# Designing a minibinder for a Chitinophaga UPF0102 protein

The target is UPF0102 protein SAMN05661012_01175, from Chitinophaga.

Target sequence: MFTHLDLGKKGEEIAQAHFLAQDYIILCTNWKMGRREIDLIVRKEECLVFVEVKTLISDLWGYPEKNVTPAKIRAIQAVADGYMNRMKILPKRIRFDIVSITFRKDGSHELVHFEDCF

Starting binder: REKLFRKMLRIVRRLGRRYAGDPEIRPLADEFLRIARKRRISDEEFWRMFELAVAITRLAQRRQ

Predicted structure:
Amino acid sequence: MFTHLDLGKKGEEIAQAHFLAQDYIILCTNWKMGRREIDLIVRKEECLVFVEVKTLISDLWGYPEKNVTPAKIRAIQAVADGYMNRMKILPKRIRFDIVSITFRKDGSHELVHFEDCF
Amino acid sequence: REKLFRKMLRIVRRLGRRYAGDPEIRPLADEFLRIARKRRISDEEFWRMFELAVAITRLAQRRQ
Repeated sequence: MFTHLDLGKKGEEIAQAHFLAQDYIILCTNWKMGRREIDLIVRKEECLVFVEVKTLISDLWGYPEKNVTPAKIRAIQAVADGYMNRMKILPKRIRFDIVSITFRKDGSHELVHFEDCF
Repeated sequence: REKLFRKMLRIVRRLGRRYAGDPEIRPLADEFLRIARKRRISDEEFWRMFELAVAITRLAQRRQ
């Protein structure tokens, strides 16, 4: 039985598996700074990647409103800066990715990965 | 600072050309590009563009 929270958690688990299969290292999940959060922080070689995970239900035409707004982007970037300062990390490259996971009614899912989005 | 916009536009142009005859992908790509040409794109319209880009990519993955 899926609730809204259960789908988000499943989406994050699927996203983690996606990055692990591509030889990324998971550094942190659900990094919080105040009311703001980054869903996933991963690293491969000298590239630090901050990941926003979006879960979608149903077909294309029924998706409820979400939140790739300019304000959301700025919030993610600010939290990423805080993470690097707190952990004293100075990576050669920084990347912000979006992973979109769409759940079908039969329980299967589809994953779309947009690299270097902002 | 429109990295996401440019990324989506590049993807949708590429897949729209590759699947120009596809009855499911073509109308989605057409709608995306119609919004992308506007002088002002509201937050709601930008989110719609994101949904379209995701849907186009999903459908293209199914074609492979």

Every structure and outcome here is a computed prediction, and nothing has been measured.

## Helices 1 and 3 along the target's strands

What happens when the starting binder takes K7R in helix 1 and F50L in helix 3?

Result: The pair is predicted to be deleterious. Originally, binder K7 hydrogen-bonds to the backbone of target E115, and binder F50 rests against target I98 and F114. The variant cannot be placed reliably on the target. Leucine may underfill that hydrophobic patch, but either change could be responsible.

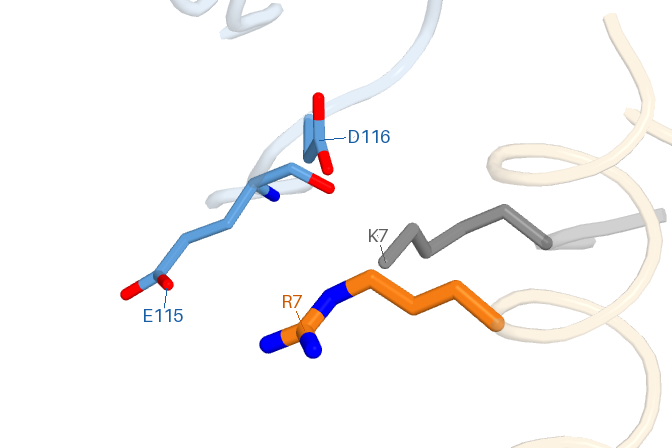
K7R near target E115 and D116, with the old side chain gray, the new one orange and target residues blue. These views use one predicted model apiece and draw its polar contacts as dashes; the description keeps to bonds found in a majority of the models.

How does A53E, in helix 3, fare?

Result: It scores below the starting design. Binder A53 only grazes target F114, and the glutamate variant has no dependable binding pose. A larger, charged group probably sits poorly beside that aromatic ring.

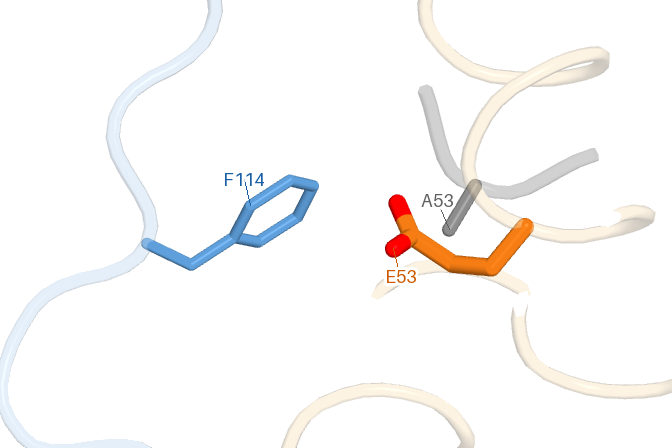
A53E beside target F114.

What follows from E51Q and Q61E, which move a negative charge along helix 3?

Result: The exchange is predicted to be neutral and is not kept. Either residue at binder position 51 merely brushes target Y63. Binder position 61 loses its hydrogen bond to the backbone of target L111, while binder W47 gains contact with target L56.

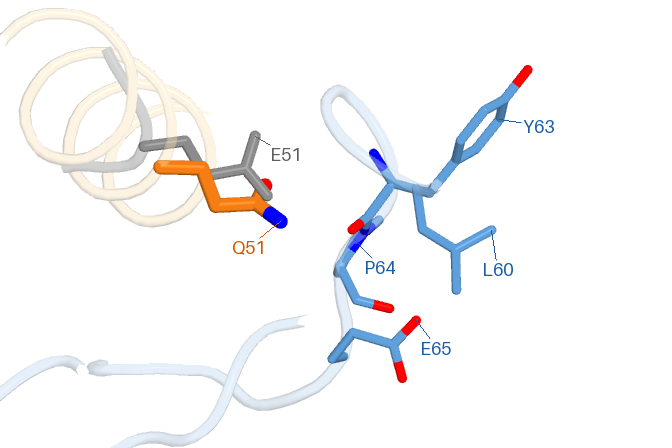
E51Q near target Y63, P64 and E65.

What if K7H is combined with E31D in helix 2?

Result: The variant scores level with the start, which stays. Histidine trades the hydrogen bond to target E115 for packing against target F114 and C117, perhaps an even exchange. Binder position 31 makes no lasting contact with either acid.

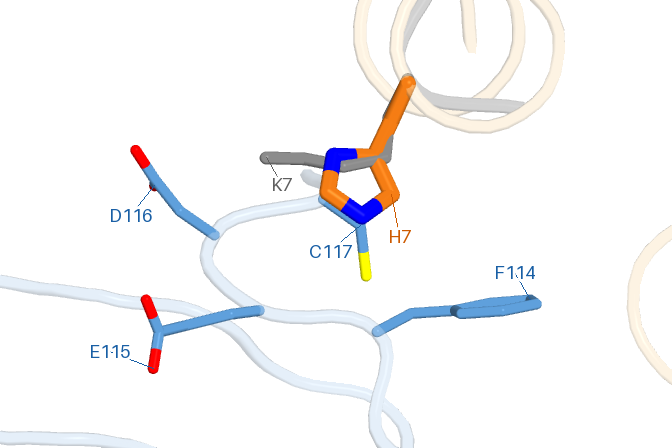
K7H alongside target F114, E115, D116 and C117.

What does K3V do in helix 1?

Result: It is expected to leave affinity unchanged and is set aside. Valine still touches target C117 but gives up lysine's salt bridge with target D116 and its contact with F118. That bridge appears dispensable here.

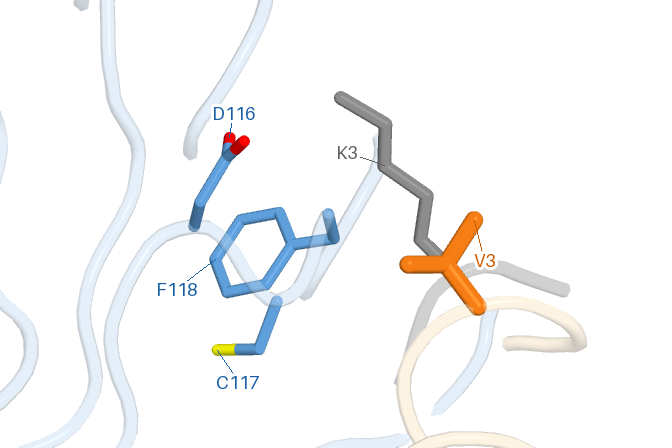
K3V near target D116, C117 and F118.

How does the interface respond to T57W in helix 3?

Result: The change is computed to be unfavorable. Binder T57 lies against target V112, and with tryptophan no trustworthy pose emerges. The bulky indole may not fit against this strand.

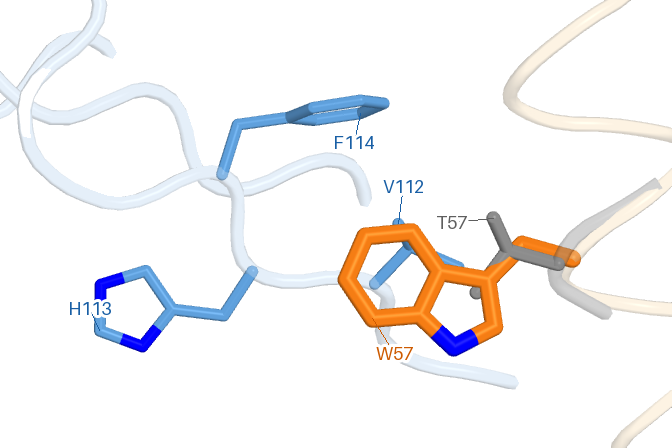
T57W facing target V112, H113 and F114.

What about W47E with T57I, both in helix 3?

Result: The pair is expected to enhance affinity and becomes the best design so far. Binder W47 leans on the target's K66–V68 loop, whereas glutamate forms a salt bridge with target K54 and a hydrogen bond to the backbone of target V68. Binder I57 keeps contact with target V112 and also reaches F114. Charge pairing and fuller hydrophobic packing may both contribute.

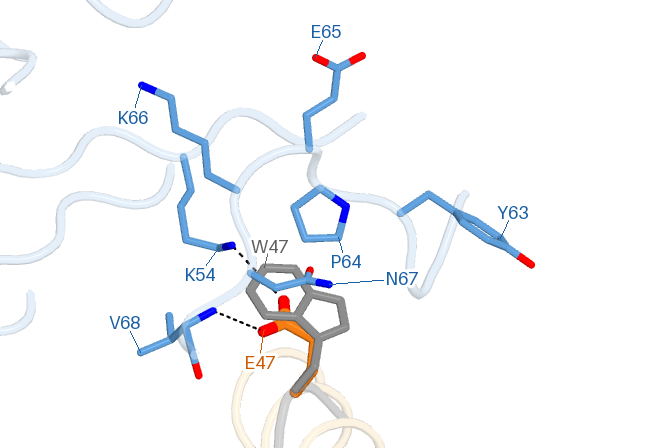
W47E near target K54, K66, N67 and V68.

## Around target C117, W61 and F114

With E47 and I57 in the binder, what do K3I and A55E bring?

Result: Together they are predicted to be deleterious. Binder I3 retains only target C117, position 55 in helix 3 loses its packing against target W61, and binder K7 loses its hydrogen bond to target E115. Since K3V is tolerated, suspicion falls on the charge introduced beside W61, though it is not tested alone.

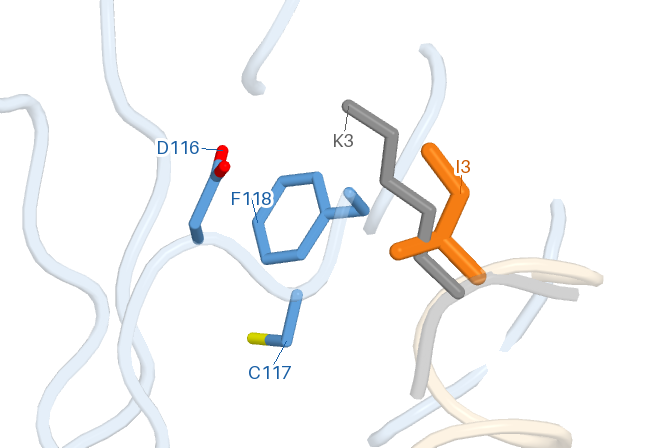
K3I beside target D116, C117 and F118.

How do L4I in helix 1 and E51M in helix 3 compare?

Result: They score about the same as the best design so far and are dropped. Binder I4 preserves a main-chain hydrogen bond with target C117, which needs no particular side chain, but loses target F114. Methionine adds contact with target L56 while giving up a hydrogen bond to the backbone of target G62.

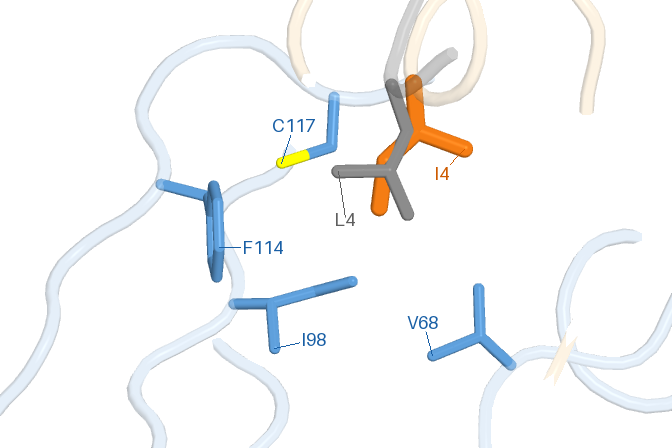
L4I among target V68, I98, F114 and C117.

What is the effect of M8V alone, in helix 1?

Result: It is computed to be favorable and is carried forward. Methionine only skims target F114, while the shorter, branched valine packs against it. Binder L4 shifts from target F114 to I98, binder V54 gains target L56, and binder E51 loses target W61. The compact side chain may let both helices settle better.

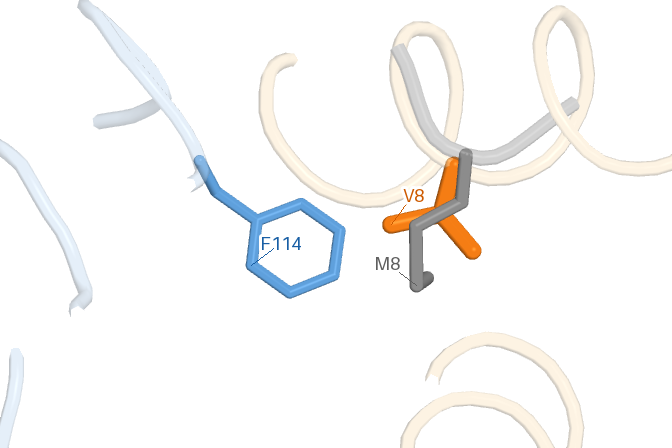
M8V next to target F114.

On this new background, what comes of L4F with E51V?

Result: The pair is predicted to be neutral and is not adopted. Phenylalanine extends the contacts of binder position 4 to target V68 and I73, but binder I11 loses target F114. Binder position 51 stays marginal. Broader hydrophobic contact need not bring a net gain.

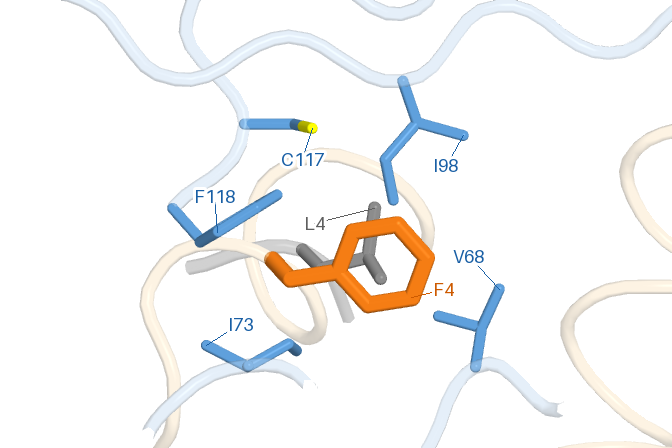
L4F among target V68, I73, I98 and C117.

## Helix 3, from target K54 to E110 and L111

What happens with E47Y and E51K together?

Result: This variant scores far below the best design so far. Tyrosine touches target N67 but forfeits the salt bridge to target K54 and the hydrogen bond to target V68. Binder K51 packs against target W61 and bonds to its backbone, yet brings positive charge to a position near target K54. Removing both acids around that lysine plausibly explains the large drop.

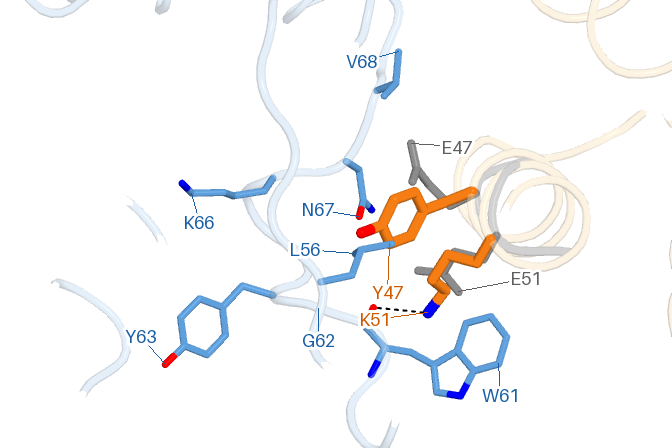
E47Y and E51K near target W61, N67 and V68.

How does the binder fare with E44Q and R58M?

Result: The changes are expected to reduce affinity. Binder position 44 has no stable contact before or after. Methionine preserves arginine's packing against target T102 and E110 but cannot form its salt bridge with E110, which makes that lost charge pair the likelier cause.

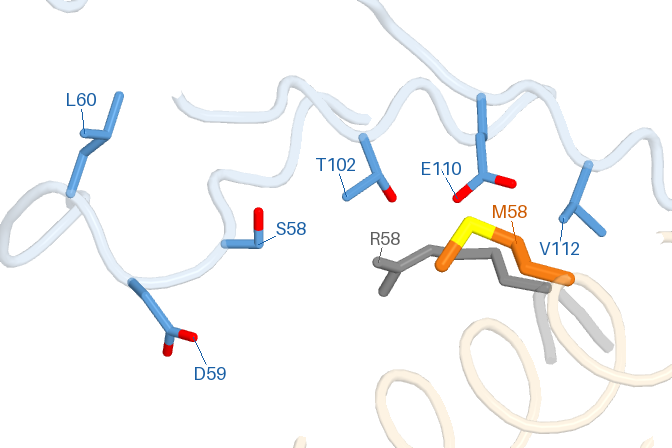
R58M facing target T102, E110 and V112.

What if E2N, near the binder's N terminus, accompanies E47D?

Result: The variant scores far above the best design so far, and both changes stay. Aspartate keeps the salt bridge to target K54 and the hydrogen bond to target V68 while packing against target N67. Binder position 2, previously free, now lightly touches target P70 and I73. Binder L4 gains target I73, and binder F46 gains target V68. The shorter acid may draw the binder closer, although the two effects cannot be separated.

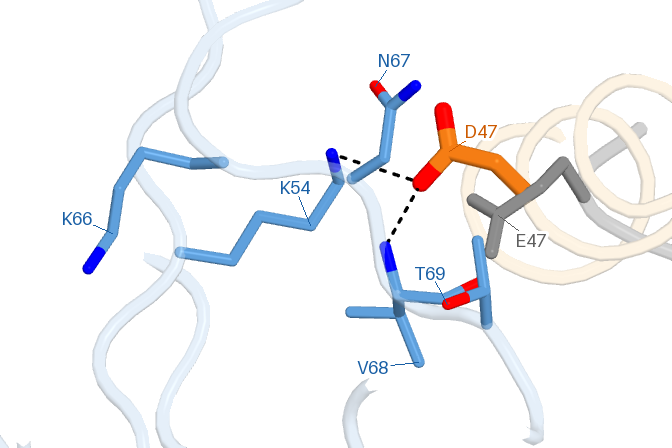
E47D near target K54, N67 and V68.

From there, what do D47H and E51I do?

Result: They are computed to be unfavorable. By now, binder D47 and E51 both form salt bridges with target K54, and the variant loses both. Histidine hydrogen-bonds to target N67 and V68, and isoleucine touches target L56, but these contacts apparently cannot replace the charge pairing.

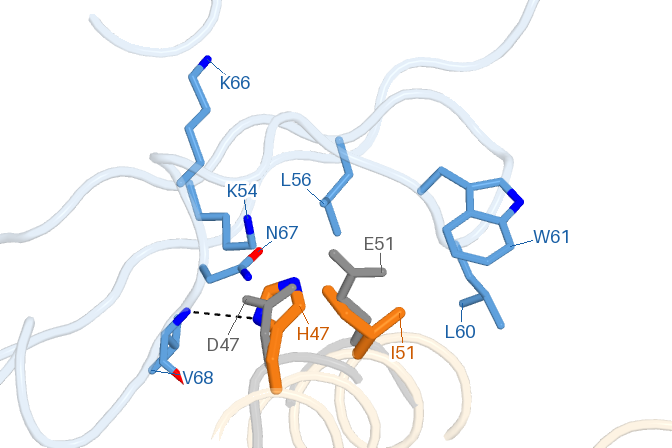
D47H and E51I around target K54, L56, N67 and V68.

What is the outcome of introducing two lysines, R48K and Q61K?

Result: The pair is predicted to be beneficial and is kept. Binder K48 lies against target W61, as arginine does. Binder Q61 scarcely reaches target L111 at this stage, whereas lysine hydrogen-bonds to its backbone. That bond may help, but its loss in the Q61E variant carries no evident cost, so the contacts are an incomplete explanation.

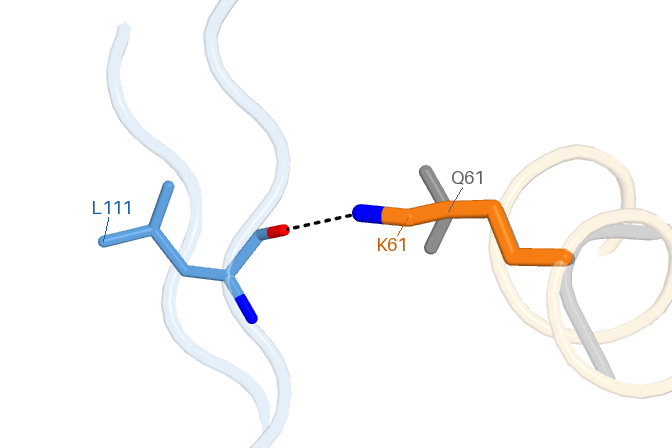
Q61K beside target L111.

How does V8M in helix 1 combine with D47H?

Result: The combination is expected to reduce affinity. Methionine again makes only glancing contact with target F114. Histidine holds the target's N67–V68 loop, but both salt bridges to target K54 vanish, even though binder E51 remains. Both losses fit the earlier variants, and either could matter.

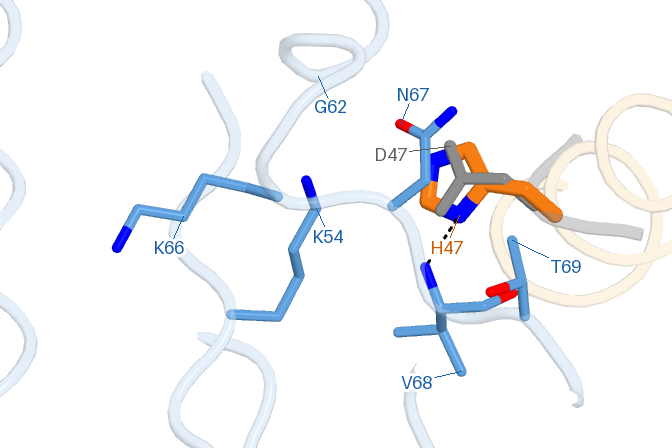
D47H near target K54, N67 and V68.

## The whole interface

The overall best design carries E2N, M8V, W47D, R48K, T57I and Q61K. It scores far above the start, and its interface is predicted with confidence.

Final binder: RNKLFRKVLRIVRRLGRRYAGDPEIRPLADEFLRIARKRRISDEEFDKMFELAVAIIRLAKRRQ

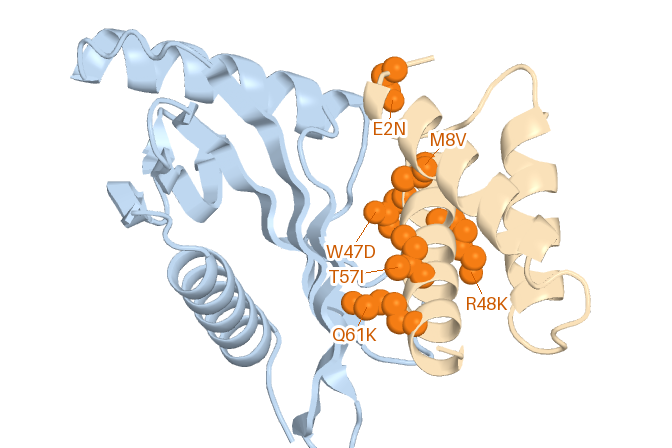
The final complex, with the target pale blue, the binder pale orange and side chains that differ from the start as orange spheres.

The predictions favor a hydrophobic center flanked by matched charges. Binder V8, I11, F50, V54 and I57 cover target F114, with valine preferred to methionine at position 8. Binder L4 packs against target I73 and I98 and shares a main-chain hydrogen bond with target C117, while binder K48, L52 and A55 rest on target W61.

On one flank, the favored designs have an acid at binder position 47, aspartate in the best of them, which joins binder E51 in pairing with target K54. On the other, binder R58 pairs with target E110, and binder K61 reaches the backbone of target L111. Binder positions 3, 4, 7 and 51 tolerate some variety.

The predictions disfavor tryptophan at binder position 57 and glutamate at 53. On the weaker evidence of paired changes, they also disfavor shrinking F50, placing an acid at 55, and removing the charge at 47 or 58.